# Single and paired substitutions in a nanobody against a DUF1918 domain-containing protein

## Site and starting design

The most distinctive residue of this site is an aspartate: an acidic side chain on a strand, surrounded by mostly hydrophobic and small neighbours. The target is a DUF1918 domain-containing protein from Streptosporangiaceae, and the binder is a nanobody. All structures and binding outcomes described here came from a structure prediction model; none was measured.

Target sequence: MIPGQFTRRDQVAMRRAVVDGTPHRNTAVGEVIGGGHTVNHGTPYVLVCWPGPEGGTDAYHPDRLVRVQRDADGIPRATA

Starting binder sequence: EVQLVESGGGLVQAGGSLRLSCVASGIDLSPLAMAWYRQPPGNERDWVATIYESYISYADSVKGRFTVSRDNAKNTLYLQMNSLEPEDTATYYCWDKINRIWGQGTLVTVSS

Backbone model:
Amino acid sequence: MIPGQFTRRDQVAMRRAVVDGTPHRNTAVGEVIGGGHTVNHGTPYVLVCWPGPEGGTDAYHPDRLVRVQRDADGIPRATA
Amino acid sequence: EVQLVESGGGLVQAGGSLRLSCVASGIDLSPLAMAWYRQPPGNERDWVATIYESYISYADSVKGRFTVSRDNAKNTLYLQMNSLEPEDTATYYCWDKINRIWGQGTLVTVSS
């Protein structure tokens, strides 16, 4: 099970960009592609694949992420 | 104890090819996000490639020439390096992005 109640294919953004900041149409939105806990300390992580030519896969503590949907203006907004 | 051990480095002429290996012990590589980095002499470590399942990405400087792959049965990560150039000269490291573990490195020297 992926930590933080995330599921594969969830659309996510960095919390600091969407909740703690002011999101824009081009605020990065990535796809959850996996997750788990580290071997050494059991720290939870979520794997996110970010779009675009400079995108890639990276691991984040679930507290750094928020599930999003784009509003009518195309701006990603936090959901539940 | 978790260890990553790179091998396959050496001296090769420009235009040549090498395949690097990173063998893991103490951990199963298959669920991990793994990367290759390289450190040219006197410089910082630069990202080369990342692999997680079918999600693969490369630095622009190596696209089309380098291919990352893995063999889960051998618990081994590979970097196939083709059309090598002198600027590819570096110590190459594998990196476990999840557990933050570096390998020891393997030196690749590309002569003109």
């Amino acid at each position: 099970m992926i930590p933080g109640q995330f599921t594969r294919r969830d659309q996510v953004a960095m919390r600091r960009a969407v909740v703690d900041g002011t999101p824009h149409r081009n605020t990065a939105v990535g796809e959850v592609i996996g997750g788990g806990h580290t071997v050494n300390h059991g720290t939870p992580y979520v794997l996110v694949c970010w779009p675009g030519p400079e995108g890639g896969t990276d691991a984040y503590h679930p507290d750094r992420l928020v599930r999003v949907q784009r509003d009518a203006d195309g701006i990603p907004r936090a959901t539940a | 104890e978790v260890q990553l051990v790179e091998s396959g480095g050496g001296l090769v002429q420009a235009g040549g090819s090498l395949r690097l290996s990173c063998v893991a012990s103490g951990i199963d590589l298959s669920p991990l996000a793994m990367a290759w980095y390289r450190q040219p002499p006197g410089n910082e470590r630069d990202w080369v490639a990342t692999i997680y399942e079918s999600y693969i990405s490369y630095a622009d400087s190596v696209k089309g020439r380098f291919t990352v792959s893995r063999d889960n049965a051998k618990n081994t990560l590979y970097l196939q390096m083709n059309s090598l150039e002198p600027e590819d000269t570096a110590t190459y490291y594998c990196w476990d992005k999840i557990n933050r573990i570096w390998g020891q490195g393997t030196l690749v020297t590309v002569s003109s």

Residues are numbered sequentially along each chain shown, not by an antibody scheme. The aspartate is target D58. In the starting model, binder K97 in CDR3 formed a salt bridge with it and also lay against it. A second charged pair joined binder E53 in CDR2 to target R8. Between these pairs the contacts were largely hydrophobic: binder I27 (CDR1) met target V39, Y52 (CDR2) covered I33, L47 and T57, Y55 (CDR2) covered I33 and C49, and I98 (CDR3) sat on Y45 and L47. Binder N99 (CDR3) contacted V39 and hydrogen-bonded to its backbone.

## 1. N99T

The first substitution shortened N99, the CDR3 residue whose side chain hydrogen-bonded to the backbone of target V39 and rested on that residue. The variant was predicted to bind more weakly than the starting design, which remained the current lead. The model did not place T99 with confidence, so its contacts are unknown. Threonine is polar but shorter and lacks the amide, which may leave it a poorer partner for the V39 backbone.

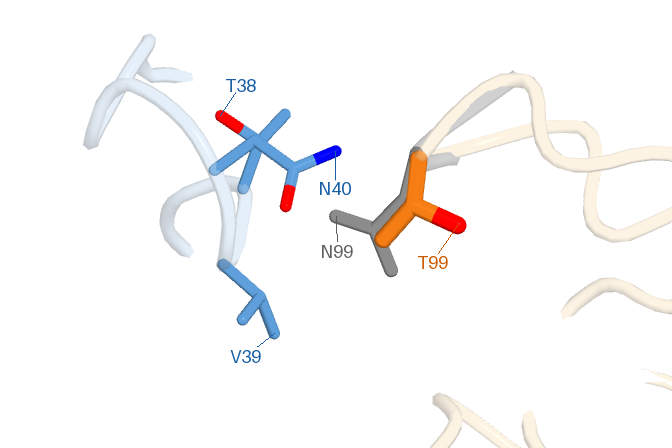
Close-up of N99T laid onto the earlier design's pose, with the old side chain in gray, the new one in orange and target residues T38, V39 and N40 in blue. The close-ups each come from a single predicted structure, whose polar contacts are dashed; the text follows the consensus of the predictions, so the two can differ.

## 2. A33L/Y52F

Two substitutions were made together. A33 in CDR1 only grazed target L47, while Y52 in CDR2 covered I33, L47 and T57 and hydrogen-bonded to the backbone of I33. Predicted binding was far stronger, and A33L/Y52F became the current lead. L33 now lay against L47, T57 and D58. F52 kept I33 and L47 but gave up T57 and the hydrogen bond, and K97 no longer lay against D58, though its salt bridge remained. The larger hydrophobic side chain at 33 probably buried more surface, but the pair was tested only together, so neither change can take the credit alone.

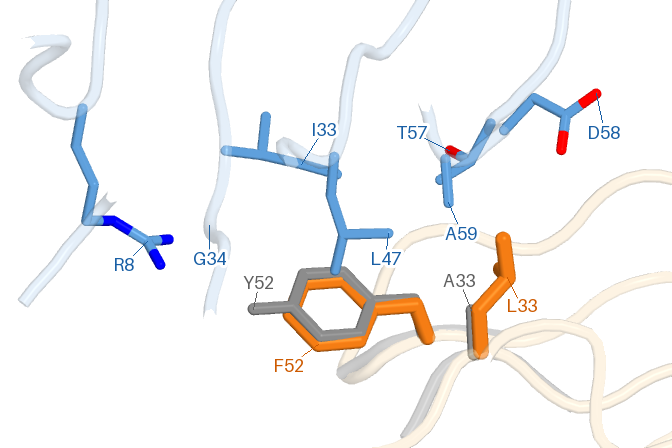
Close-up of A33L/Y52F with target residues R8, I33, G34, L47, T57, D58 and A59.

## 3. L33Y/S57G

This variant replaced L33, which contacted target L47, T57 and D58, with tyrosine, and S57 in CDR2, which only just reached G56, with glycine. It scored far below the current lead in the predictions, and the lead was kept. Neither new residue was placed confidently. A bulky aromatic ring may not fit where leucine did, although the S57G change could also have contributed.

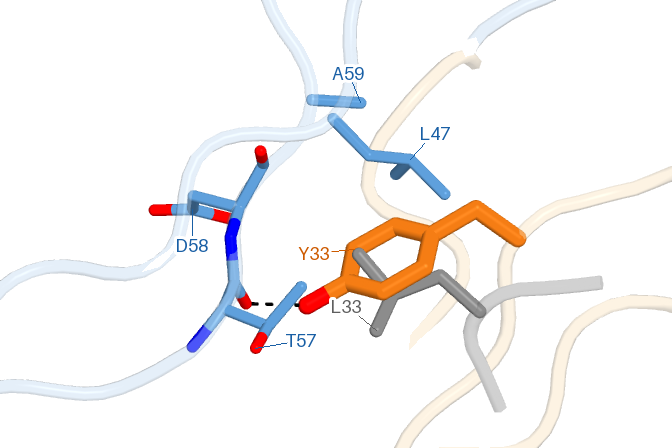
Close-up of L33Y with target residues L47, T57, D58 and A59.

## 4. T50N

T50, at the start of CDR2, made only slight contact with target T57. Asparagine put a longer, amide-bearing side chain there. The variant scored level with the current lead, which was therefore retained. N50 was modelled with a hydrogen bond to the backbone of T57, yet this brought no predicted gain. One possibility is that the new bond merely offset the cost of burying a more polar group.

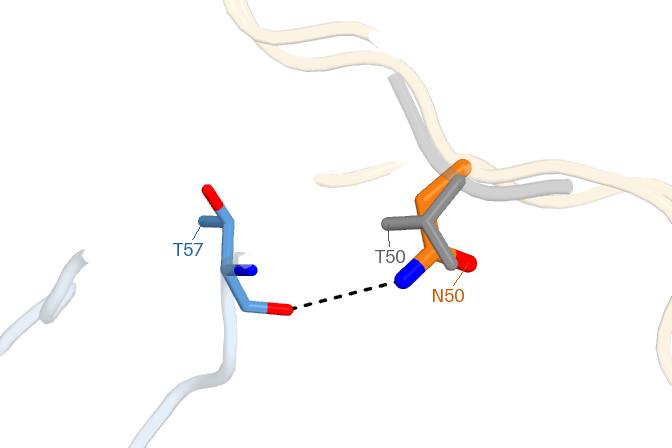
Close-up of T50N with target residue T57.

## 5. N99L

N99 was substituted again, this time with leucine, a side chain of similar size but no polar group. In the current lead, N99 still contacted V39 and hydrogen-bonded to its backbone. The variant is expected to be a much weaker binder, so N99 stayed. L99 had no reliable modelled position. Whatever its placement, a leucine side chain cannot form the hydrogen bond that asparagine made, which is a likely part of the loss.

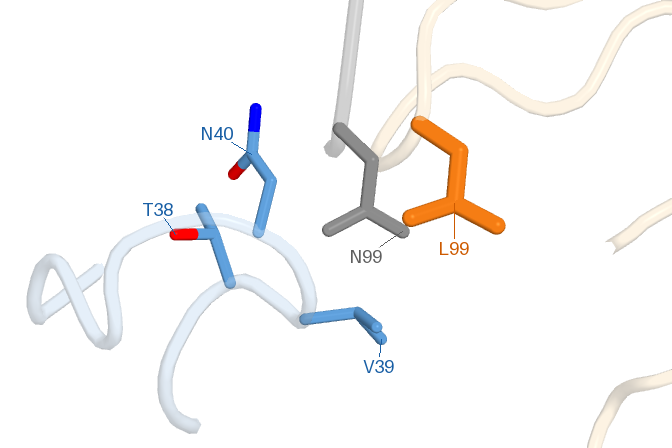
Close-up of N99L with target residues T38, V39 and N40.

## 6. Y55R/I98V

Y55 in CDR2 lay over target I33 and C49, and I98 in CDR3 now contacted T38 and Y45. The variant exchanged the first for arginine and trimmed the second to valine. Predicted binding was far weaker, and the current lead stood. R55 held I33 but lost C49; V98 held Y45 but lost T38. Replacing an aromatic side chain with a charged one, and shortening another, plausibly weakened the hydrophobic contact, but the two effects cannot be separated here.

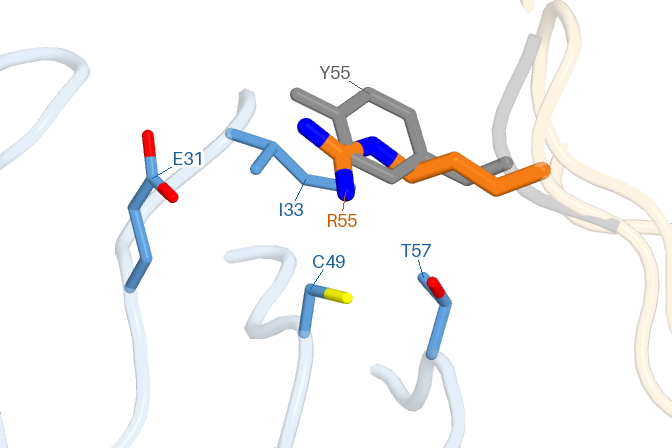
Close-up of Y55R with target residues E31, I33, C49 and T57.

## 7. Y55F

Phenylalanine at position 55 kept the aromatic ring of Y55, which contacted I33 and C49, and removed only its hydroxyl. This variant scored below the current lead, by a clear margin in the predictions, and was not carried forward. F55 still lay against both I33 and C49, so the listed contacts do not explain the drop. The missing hydroxyl is the only chemical difference, which suggests that it matters.

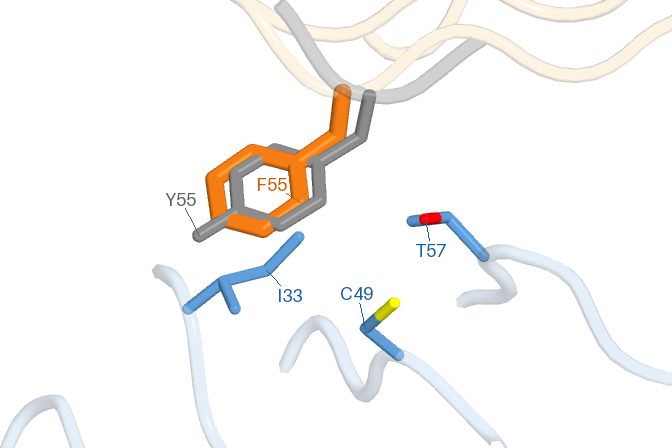
Close-up of Y55F with target residues I33, C49 and T57.

## 8. K97R

K97 in CDR3 formed the salt bridge with target D58. Arginine preserved the positive charge but carried a broader, flatter head group. Predicted binding was stronger, and K97R joined A33L/Y52F in the current lead. R97 kept the salt bridge to D58 and added a hydrogen bond to the backbone of A59. Arginine's several hydrogen-bonding groups probably let it serve both neighbours at once.

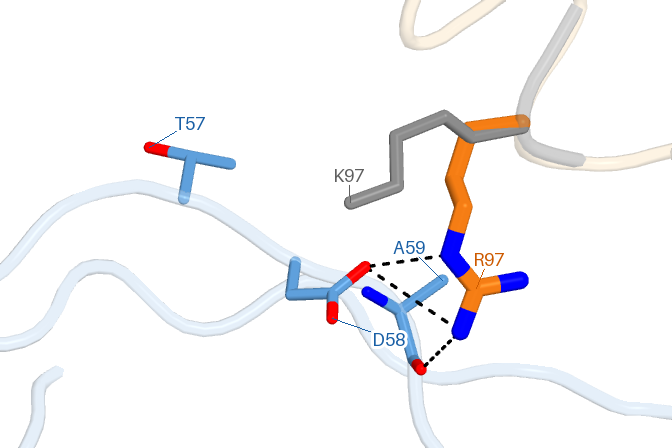
Close-up of K97R with target residues T57, D58 and A59.

## 9. Y55L

With R97 in place, Y55 still covered I33 and C49. Leucine offered a hydrophobic side chain without a ring or hydroxyl. The substitution is expected to hurt binding badly, and Y55 was retained. L55 made only light contact with I33, C49 and T57. Its smaller size probably left much of the surface once covered by tyrosine unfilled.

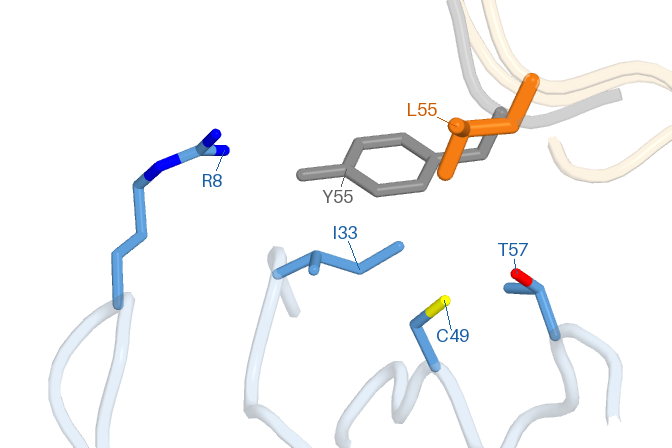
Close-up of Y55L with target residues R8, I33, C49 and T57.

## 10. L33F

This variant changed only L33, the CDR1 residue resting on L47, T57 and D58, to phenylalanine. It scored far below the current lead in the predictions, which left L33 in place. The model gave no dependable position for F33. Since the side chain remained hydrophobic, the larger, rigid ring is the likelier problem.

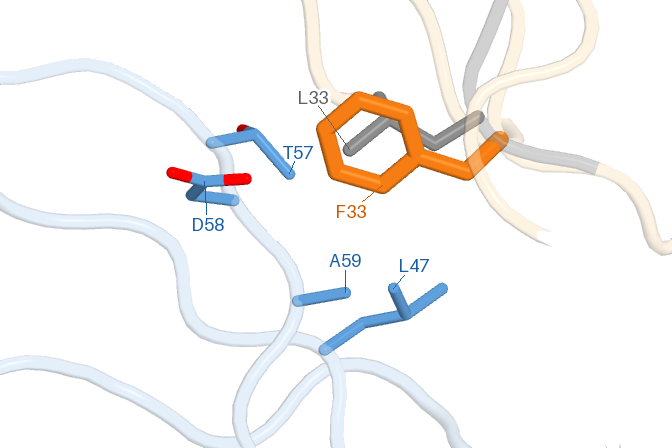
Close-up of L33F with target residues L47, T57, D58 and A59.

## 11. Y55F

The loss of the Y55 hydroxyl was tested again, now alongside R97; Y55 contacted I33 and C49 as before. Predicted binding was far weaker, a larger drop than the same substitution gave in the K97 background. The lead did not change. F55 made only marginal contact with R8 and I33, and C49 was lost. Removing the polar hydroxyl may have loosened the tyrosine's placement.

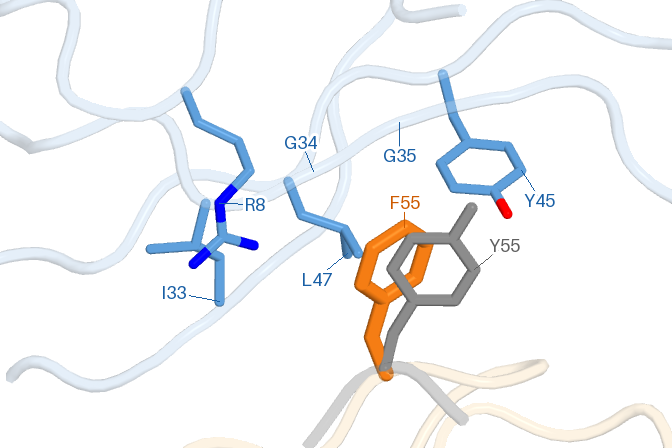
Close-up of Y55F, with the old binder laid onto the new pose and target residues R8, I33, G34, G35, Y45 and L47.

## 12. L33H/Y55N

Two contact residues became smaller or more polar: L33, against L47, T57 and D58, was changed to histidine, and Y55, against I33 and C49, to asparagine. The variant is expected to be a far weaker binder than the current lead, which was kept. Neither H33 nor N55 was confidently positioned. Both substitutions reduced hydrophobic character, a probable shared cause, though their separate costs are unknown.

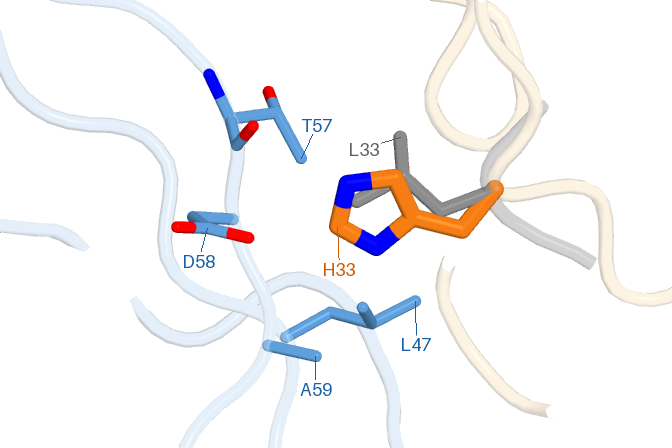
Close-up of L33H laid onto the earlier design's pose, with target residues L47, T57, D58 and A59.

## 13. L33F/F52Y

Here L33, touching L47, T57 and D58, became phenylalanine, while F52, covering I33 and L47, reverted to the starting tyrosine. The pair scored far below the current lead in the predictions, and neither change was adopted. Both new residues lacked a trustworthy placement. L33F alone had already given a large predicted loss, so ring size at 33 may account for much of this one; the effect of F52Y remains unresolved.

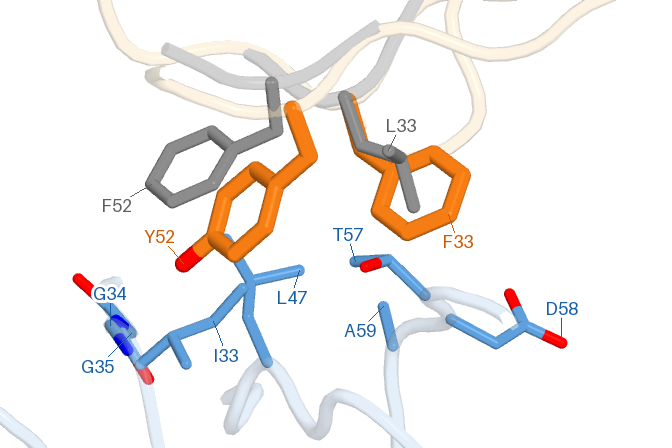
Close-up of L33F/F52Y laid onto the earlier design's pose, with target residues I33, G34, G35, L47, T57, D58 and A59.

## 14. I27F

I27 in CDR1 rested against target V39. Phenylalanine kept the position hydrophobic but made it larger and aromatic. Predicted binding was much weaker, and I27 was kept. F27 made only faint contact with V39. The bulkier ring probably fitted less well beside this small, branched side chain.

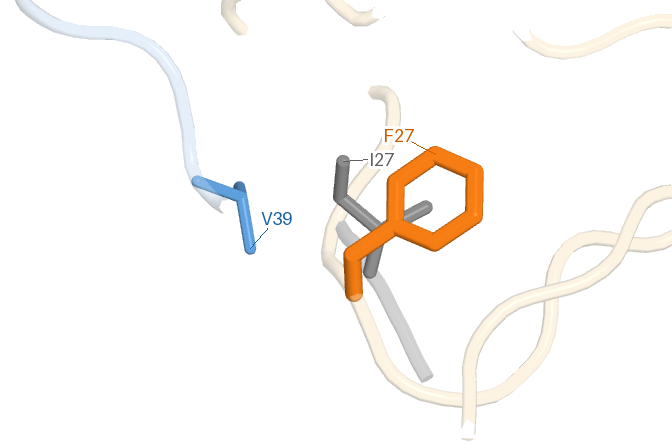
Close-up of I27F with target residue V39.

## 15. Y55R

Arginine returned at position 55, this time alone, in place of the tyrosine touching I33 and C49. The variant scored below the current lead, a plain predicted loss, and Y55 was retained. R55 kept I33 but not C49, and the salt bridge between binder E53 and target R8 disappeared. A new positive charge in a region that already contains R8 may have disturbed that pair.

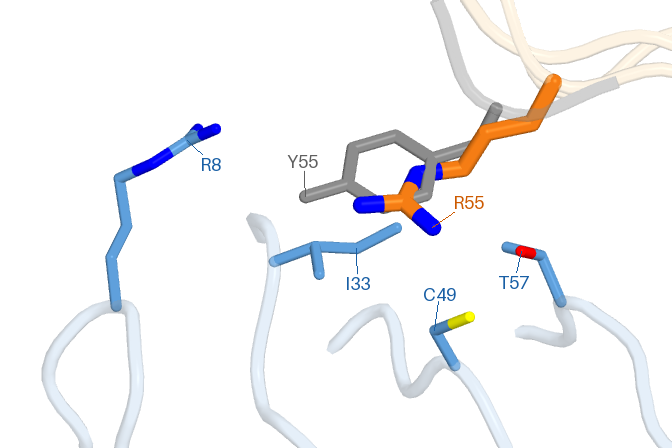
Close-up of Y55R with target residues R8, I33, C49 and T57.

## 16. P31D/I98V

P31 in CDR1 only brushed target Y45, while I98 in CDR3 lay against T38 and Y45. They were changed to aspartate and valine. The combination is expected to hurt binding severely, so the current lead was unchanged. Neither new side chain was modelled with confidence. An added charge near an aromatic residue and a shorter hydrophobic side chain are both plausible causes, and this variant cannot tell them apart.

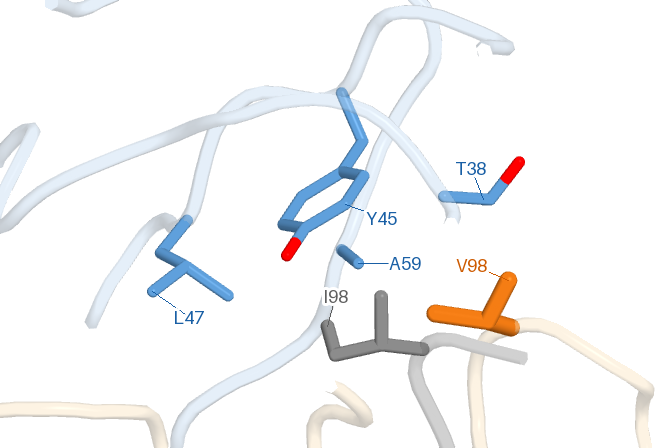
Close-up of I98V with target residues T38, Y45, L47 and A59.

## 17. P31A/F52W

P31, again in slight contact with Y45, was reduced to alanine, and F52, covering I33 and L47, was enlarged to tryptophan. Predicted binding was far weaker, and the lead was kept. A31 and W52 preserved the contacts of the residues they replaced, but the E53 salt bridge with R8 was lost. The bulk of tryptophan may have shifted CDR2, though P31A could also have played a part.

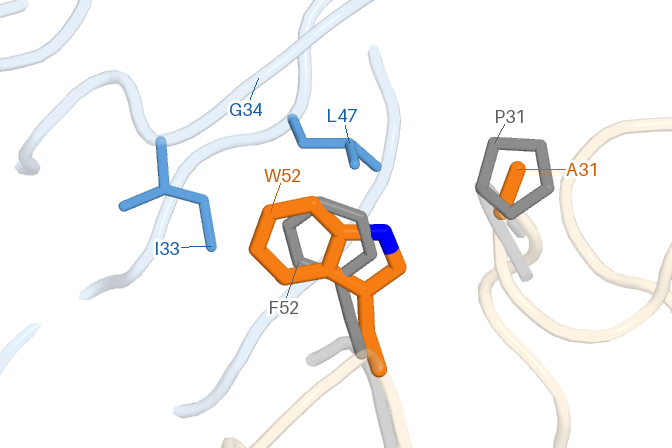
Close-up of P31A/F52W with target residues I33, G34 and L47.

## 18. N99Q

N99 hydrogen-bonded to the backbone of V39. Glutamine carried the same amide on a side chain one carbon longer. The variant scored far below the current lead in the predictions and was not adopted. Q99 retained the hydrogen bond and lay against V39, but I27 lost its own contact with that residue. The extra length may have crowded I27 away.

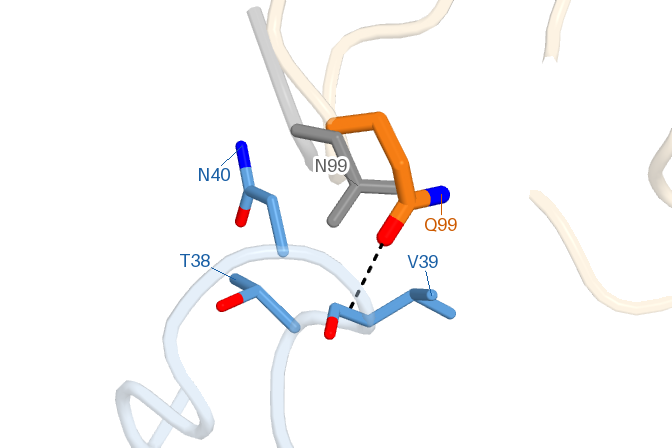
Close-up of N99Q with target residues T38, V39 and N40.

## Final design

The overall best was the current lead from K97R, which carries A33L, Y52F and K97R. Its predicted binding is far stronger than that of the starting design, and the model is moderately confident in the interface.

Final binder sequence: EVQLVESGGGLVQAGGSLRLSCVASGIDLSPLLMAWYRQPPGNERDWVATIFESYISYADSVKGRFTVSRDNAKNTLYLQMNSLEPEDTATYYCWDRINRIWGQGTLVTVSS

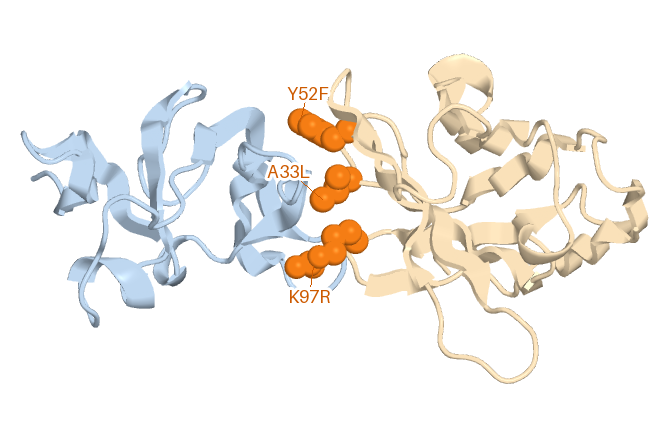
The whole final complex, with the target in pale blue, the binder in pale orange and the side chains that differ from the start as orange spheres.

## What this target wants from a binder

The predictions favor a positive charge at binder position 97 to pair with target D58, with arginine preferred to lysine because it also reaches the backbone of A59. They favor leucine at 33, against L47, T57 and D58. Phenylalanine alone was much worse there, and tyrosine and histidine also failed in paired variants. The gain from A33L was never separated from that of Y52F.

Position 55 calls for tyrosine over I33 and C49: phenylalanine, leucine and arginine each lowered predicted binding on their own, so both the ring and its hydroxyl appear useful. Position 99 calls for asparagine, whose amide suits the V39 backbone; threonine, leucine and the longer glutamine all scored worse. At 27, isoleucine suits V39 better than phenylalanine.

Other positions are less certain. Phenylalanine at 52 and isoleucine at 98 belong to the best design, but their alternatives were tested there only in combination. E53 was never varied, though its salt bridge with R8 vanished in two weaker variants and seems worth preserving. Position 50 tolerated asparagine without benefit. Overall, the predictions advise against oversized rings at 27 and 33, and against trading the tyrosine at 55 or the asparagine at 99 for close relatives.